The target is a YugN-like family protein from Paenibacillus.

Target sequence: MIIENTGLNGMTSELAHLDESAERLGFVRWQWEYYRATYDLKLEDRAGKAEYFLRVNTRAVEGKLESPYAVLAIESIYIGRATFPHGMEYESPVPQPILNTATQRLQDLKKLLS

Starting binder sequence: RKLEVMNIIKELPAQSESLSDFLRALYRLLQQEKDEDGREVIKQHLRNYHKLYPKEVDEVKKEFQ

In silico complex, binder last:
Amino acid sequence: MIIENTGLNGMTSELAHLDESAERLGFVRWQWEYYRATYDLKLEDRAGKAEYFLRVNTRAVEGKLESPYAVLAIESIYIGRATFPHGMEYESPVPQPILNTATQRLQDLKKLLS
Amino acid sequence: RKLEVMNIIKELPAQSESLSDFLRALYRLLQQEKDEDGREVIKQHLRNYHKLYPKEVDEVKKEFQ
Repeated sequence: MIIENTGLNGMTSELAHLDESAERLGFVRWQWEYYRATYDLKLEDRAGKAEYFLRVNTRAVEGKLESPYAVLAIESIYIGRATFPHGMEYESPVPQPILNTATQRLQDLKKLLS
Repeated sequence: RKLEVMNIIKELPAQSESLSDFLRALYRLLQQEKDEDGREVIKQHLRNYHKLYPKEVDEVKKEFQ
């Protein structure tokens, strides 16, 4: 599921600041491509015994991901049910409490990057 | 070499029955990888899994000491 209208898409940040801000909120940075990184937040639904990832996709628009001064741009935000070992699927509905938590964490991230 | 290792890691789940089996495959890959950039990719993935699943990673890590 794509999460739109967050005010985050198109925002930029230096890598060091984005890492610190995202880590404070529980996100873990992954790199699967040379100039792209994802910031993933694991959200647990104890009632349904399921896990969800809130994924903030970024791209380096200046510099390289090896540099804390690289500038990353937020491109898109997804949420989905976690699949082994680090995937998401989008056929399962995301419970409203999980969506509420995700929305709050995105607003908190926006405040830290602003 | 970084991209090659990223692709190898993506293929490991097909041979894994559990998170622990997948983590063992990552540690074996790290033992075999000699390129420093490739090793760093594997290490970063293991650090991330350690943040997400600390007990499982700690148990598997003991097997490779």

Every structure here is generated by a model, and every effect on binding is predicted from those structures rather than measured.

Where does the K2R mutant land in predicted binding, relative to the starting sequence? On par. The starting binder has no reliable modelled position on the target. In the mutant, R2 in the binder's first helix lies against the target's E66 and forms a salt bridge with it. The charges suit each other, but the pairing brings no overall gain. The starting design remains the parent sequence, the best so far and the one on which the next mutant is built.

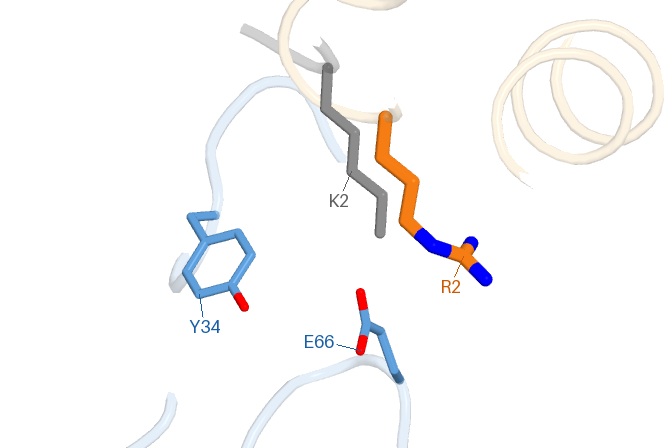
The K2R swap near target residues Y34 and E66, with the old side chain in gray, the new one in orange and the target's residues in blue. These views use one predicted model apiece and draw its polar contacts as dashes; the description keeps to bonds found in a majority of the models.

Does S18G/Y53F cost us anything in predicted binding? No, it holds level. Glycine makes the loop before the binder's second helix more flexible, and phenylalanine removes a hydroxyl from the loop after its third. Neither version docks convincingly, so there are no contacts to compare, and the swaps are dropped.

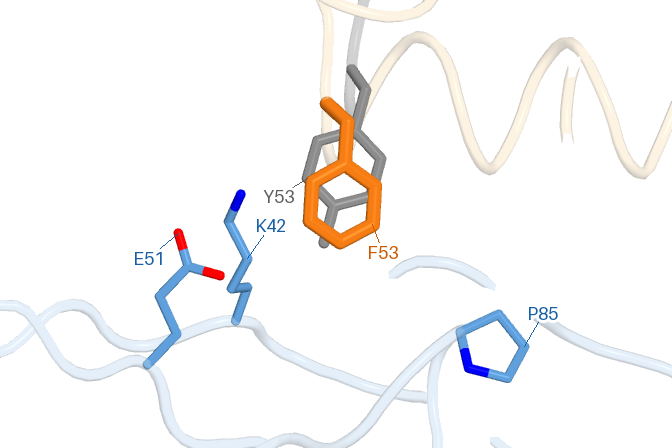
The Y53F swap with target residues K42, E51 and P85.

Is M6F expected to increase the binder's affinity? No, no real change is expected. The new ring in the first helix rests against the target's Q31, W32 and E33, where methionine had no dependable placement. A hydrophobic group is a reasonable neighbor for tryptophan, yet this contact does not lift the design, and M6 stays.

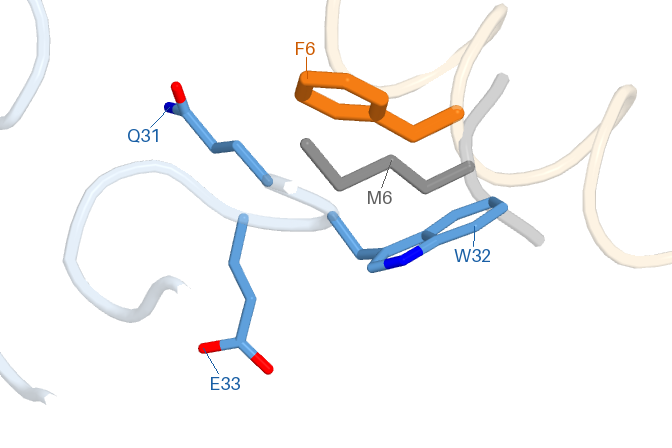
The M6F swap with target residues Q31, W32 and E33.

True or false: K2Y/Y49N would cost the binder some predicted binding. False; it stays about the same. The first helix trades a positive charge for an aromatic ring, while the third trades a ring for a small amide. The binder still finds no clear position on the target, and the parent sequence is unchanged.

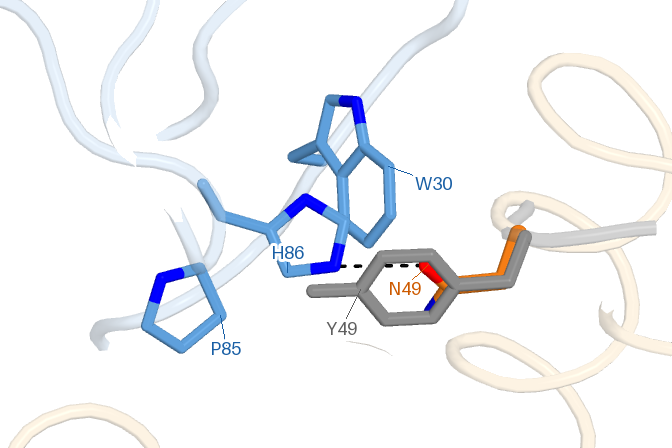
The Y49N swap with target residues W30, P85 and H86.

What's the predicted verdict on N48Y/Y49D? Indifferent, with no real change. These swaps in effect move a tyrosine one place back along the third helix and put an acid where it was. The docking remains too uncertain to say what either residue touches, and neither is kept.

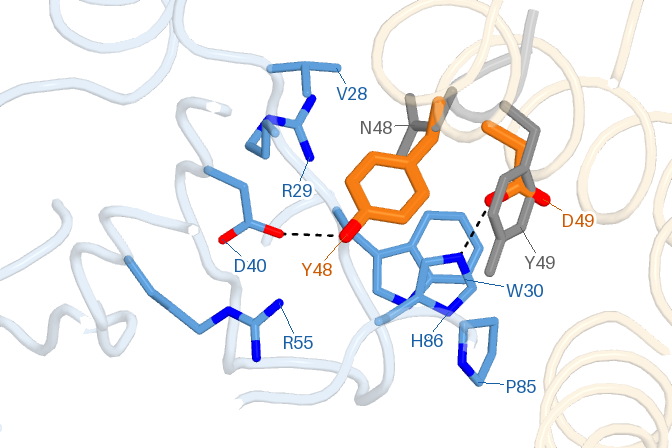
The N48Y/Y49D swaps with target residues V28, R29, W30, D40, R55, P85 and H86.

Does K10A/P13L give better predicted affinity than the parent sequence has? No, about equal. Alanine and leucine both generally suit a helix, but placing them in the binder's first helix does not produce a trustworthy complex. We keep the starting sequence.

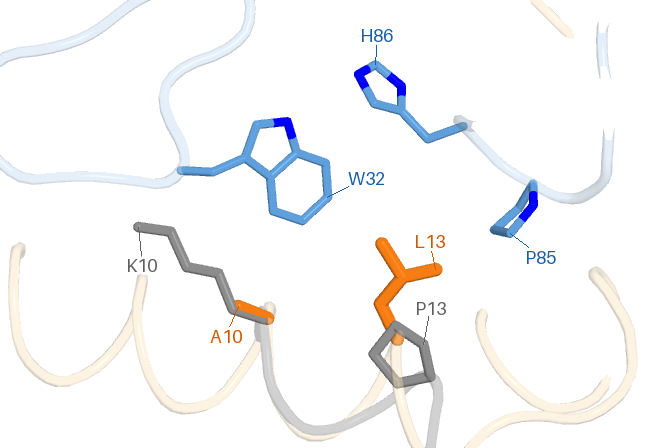
The K10A/P13L swaps with target residues W32, P85 and H86, the old binder laid onto the new pose.

Where does M6L/L52E land in the predictions? Above the parent sequence. The binder, unplaced before, now has a defined pose. Its L6 packs against the target's W32 and E33. Its E52, in the third helix, hydrogen-bonds to the target's W30 and H86, packs against those rings and F53, and makes a backbone hydrogen bond with K42.

Glutamate can accept hydrogen bonds from the ring NH groups of tryptophan and histidine, which a leucine side chain cannot. That may help fix the binder in place, despite the like charge of the target's D40 nearby. The swaps arrive together, so this mutant cannot divide the credit. Both enter the parent sequence.

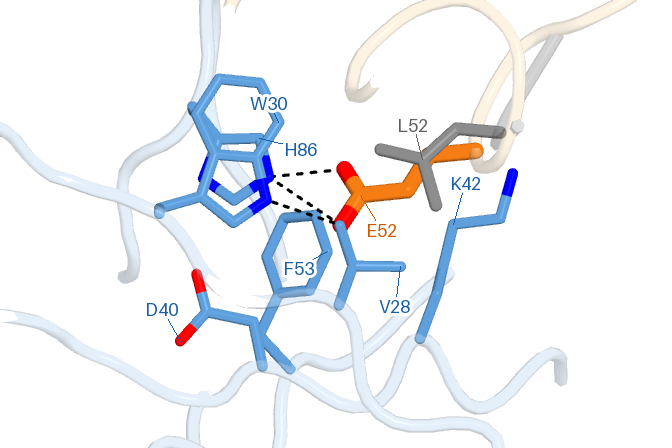
The L52E swap with target residues V28, W30, D40, K42, F53 and H86.

Does P13A cost us any predicted binding? No, it gains. Alanine packs against the target's P85 just as proline did, and the differences appear earlier in the first helix. The binder's L3 now reaches the target's Y34, L6 reaches Q31, and I9 reaches W32, although K10 loses its hydrogen bond to the W32 backbone. Proline constrains a helix, so in this docked binder a small replacement may let the helix settle along the target's loop. A13 is carried forward.

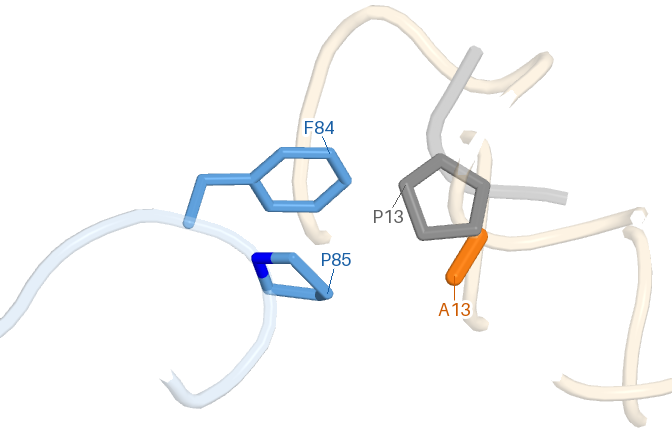
The P13A swap with target residues F84 and P85.

Is A13E/S16D expected to increase affinity? No, a large decrease is expected. In the parent sequence, the binder's A13 sits against the target's P85, and S16, in the following loop, against F84. With acids at both positions, the model no longer places the binder with any confidence. Pressing charged groups against a nonpolar patch is probably costly, though either swap could be responsible. Both are discarded.

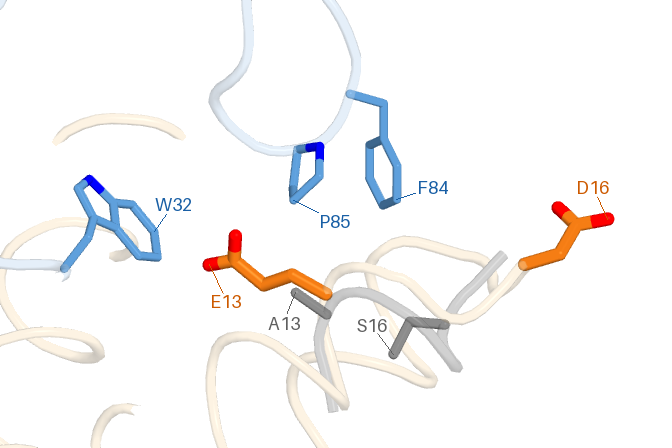
The A13E/S16D swaps with target residues W32, F84 and P85.

True or false: E17K/E52R would cost predicted binding. True, and a great deal of it. The binder's loop residue 17 only grazes the target's F84 as glutamate and has no lasting contact as lysine. R52 still packs against the target's F53, and it finds a salt bridge with E51 and a hydrogen bond to the P85 backbone. But the hydrogen bonds to W30 and H86 are gone, and the binder's A13, F22 and Y49 lose contacts with the target's F84 and P85. The new salt bridge appears to be poor compensation, and neither swap is kept.

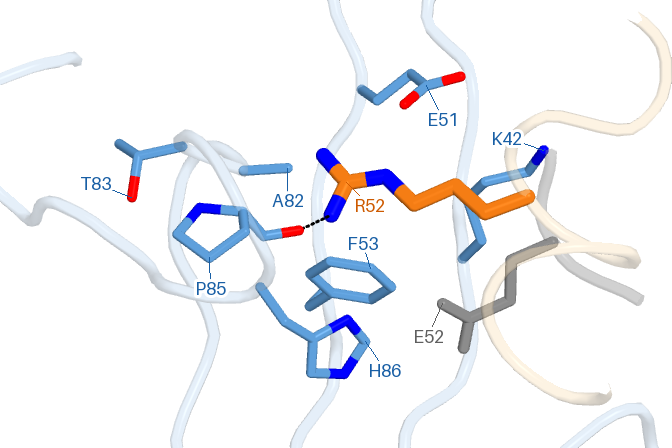
The E52R swap with target residues K42, E51, F53, A82, T83, P85 and H86.

What's the predicted verdict on E52I? Unfavorable, with much weaker binding. Isoleucine packs against the target's W30, K42 and F53 and keeps the backbone hydrogen bond with K42, but its side chain cannot hydrogen-bond to W30 or H86. Elsewhere, the binder's A13 and F22 come away from the target's P85 and F84. This is a single swap, so it suggests that the site needs polar bonding as well as packing, however aromatic it looks. E52 stays.

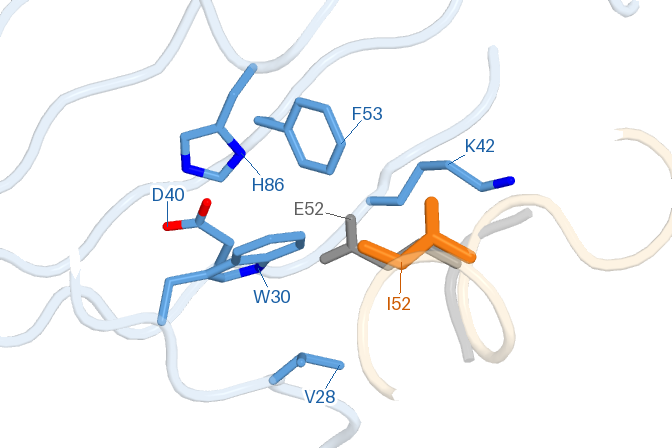
The E52I swap with target residues V28, W30, D40, K42, F53 and H86.

Does L3E/E52L give better predicted affinity than the parent sequence? No, poorer. The binder's residue 3 touches the target's Y34 as either leucine or glutamate. L52 packs against the target's W30 and F53 but gives up the hydrogen bonds to W30 and H86, and the binder's K51 loses touch with the target's V28. The resemblance to the isoleucine mutant points to position 52, though L3E may contribute. The parent sequence stands.

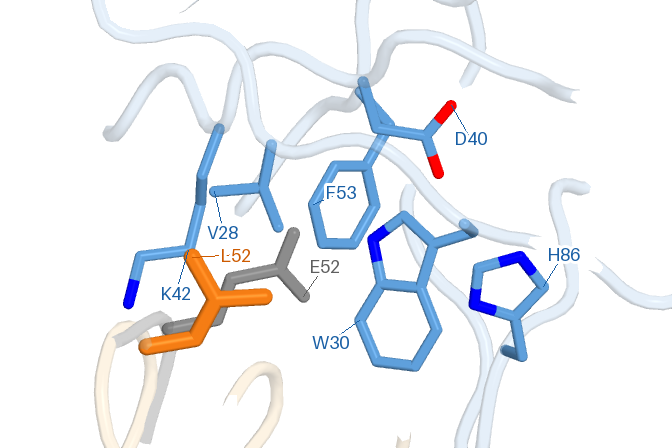
The E52L swap with target residues V28, W30, D40, K42, F53 and H86.

Where does K2R land in the predictions when made in the current parent sequence? Above it. Lysine and arginine both pack against the target's Y34 and E66, and only the lysine forms a salt bridge with E66 here, so the contacts do not explain the gain. Notice that the same swap made no difference in the starting design: its value depends on the rest of the binder. R2 is carried forward.

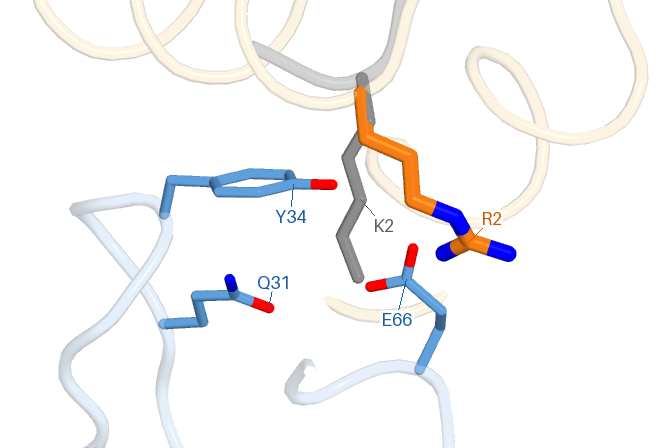
The K2R swap with target residues Q31, Y34 and E66.

Does Y49F/E52K cost us anything in predicted binding? Yes, a large amount is lost. The binder's Y49 packs against the target's W30 and hydrogen-bonds to the P85 backbone, and phenylalanine has no hydroxyl to offer. Lysine at 52 cannot accept the hydrogen bonds that glutamate takes from the target's W30 and H86. With both changes to the third helix, the complex has no reliable pose. We cannot separate their effects, and we keep neither.

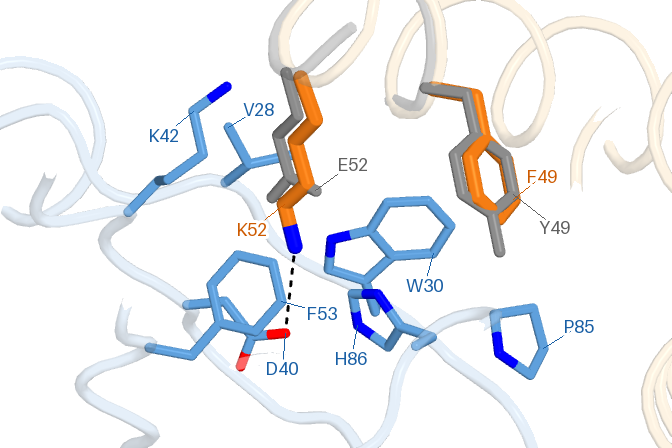
The Y49F/E52K swaps with target residues V28, W30, D40, K42, F53, P85 and H86.

Is S16I/L19W expected to increase affinity? No, a decrease is expected. Serine at 16 packs against the target's F84, whereas isoleucine hardly reaches it. In the second helix, W19 covers the target's F84 and P85, where leucine met only F84. Other contacts shift too: the binder's L6 leaves the target's Y34, F22 leaves W32, and Y49 exchanges its hydrogen bond to the P85 backbone for packing against P85 and H86. Adding bulk at both positions may unsettle the fit. The mutant is set aside.

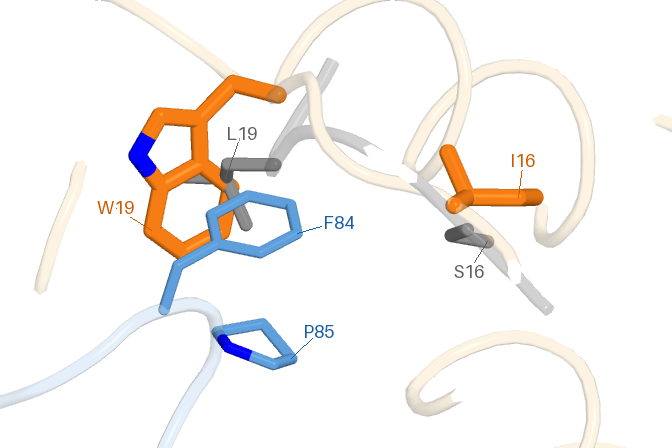
The S16I/L19W swaps with target residues F84 and P85.

True or false: L3A/K10R/L19W/F22L would cost predicted binding. False; it gains. The binder's A3 still touches the target's Y34. R10 keeps the packing against the target's W32 and adds a hydrogen bond to its backbone. W19 again spans F84 and P85, while the smaller L22 stays on those residues and lets go of W32. The binder's R2 gains a salt bridge with the target's E66, although A13 and Y49 lose their links to P85.

So tryptophan at 19 appears in both a loss and a gain. Perhaps leucine at 22, a helical turn away, leaves room for it, or perhaps keeping S16 matters. No swap is tested alone, and all four enter the parent sequence together.

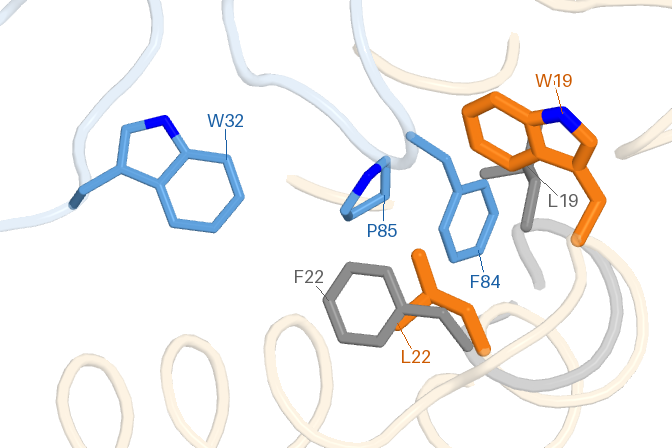
The L19W/F22L swaps with target residues W32, F84 and P85.

What's the predicted verdict on E52L by itself? Unfavorable, and by a wide margin. Leucine packs against the target's V28 and F53 and keeps the backbone bond with K42, but loses W30 and H86. The binder's Y49 picks up a hydrogen bond to the target's H86, yet the first helix loosens, with R2, A3 and L6 each losing contact. Removing the like-charge pairing with the target's D40 is evidently not worth giving up the glutamate's hydrogen bonds. E52 remains.

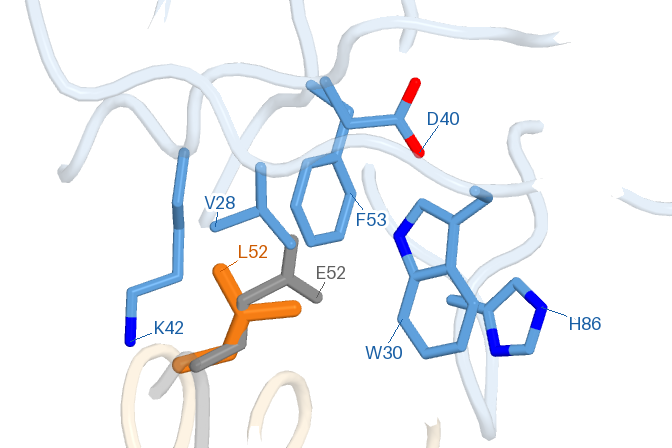
The E52L swap with target residues V28, W30, D40, K42, F53 and H86.

Does V5I/L6F/S18D/E52L give better predicted affinity than the parent sequence? No, far poorer. The binder's residue 5 makes no steady contact either way, and residue 18 only brushes the target's F84 before and after. F6 packs against the target's Q31, W32 and E33 but misses Y34, which leucine reached. L52 lies against the target's V28, W30 and F53, again without hydrogen bonds to W30 and H86. E52L alone causes a large predicted loss, so we learn little about the other swaps, and none is kept.

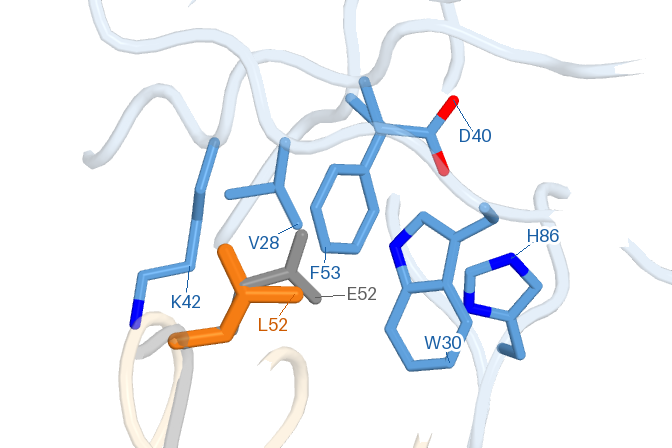
The E52L swap with target residues V28, W30, D40, K42, F53 and H86.

The best design overall carries K2R/L3A/M6L/K10R/P13A/L19W/F22L/L52E. It has a confidently modelled interface and is predicted to bind far better than the starting design.

Final binder sequence: RRAEVLNIIRELAAQSESWSDLLRALYRLLQQEKDEDGREVIKQHLRNYHKEYPKEVDEVKKEFQ

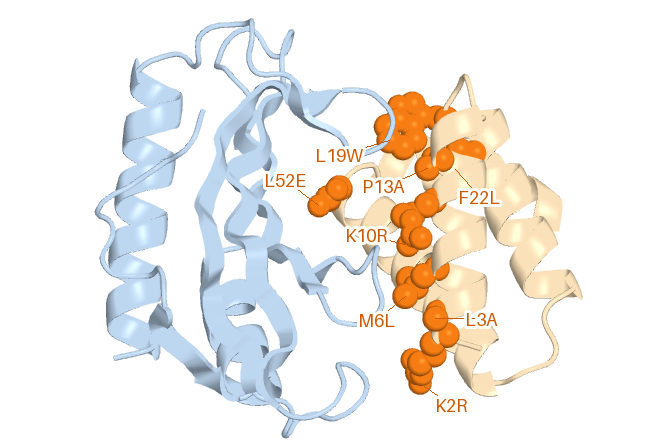
The whole final complex, with the target in pale blue, the binder in pale orange and the side chains that differ from the start as orange spheres.

What does this target want from a binder? Above all, the predictions favor glutamate at binder position 52, hydrogen-bonded to the target's W30 and H86 and packed against F53. Every mutant that replaces it with a hydrophobic or positive residue fares worse. Around it, the binder's H45, N48 and Y49 pack against the target's W30, with H45 and N48 also bonding to the target's backbone, while K51 and Y53 rest on the target's V28 and K42.

Along the target's loop from Q31 to Y34, the favored design offers nonpolar side chains at 3, 6 and 9, and an arginine at 10 that bonds to the W32 backbone. It also has arginine at 2, beside the target's Y34 and E66, and alanine in place of proline at 13. Against the target's F84 and P85, it places a small serine at 16 and hydrophobic residues at 19 and 22, with tryptophan and leucine supported only as part of a combined change. The predictions argue against acids at 13 and 16 together, against added bulk at 16 and 19 together, and most clearly against trading the hydrogen bonds at 52 for hydrophobic packing alone.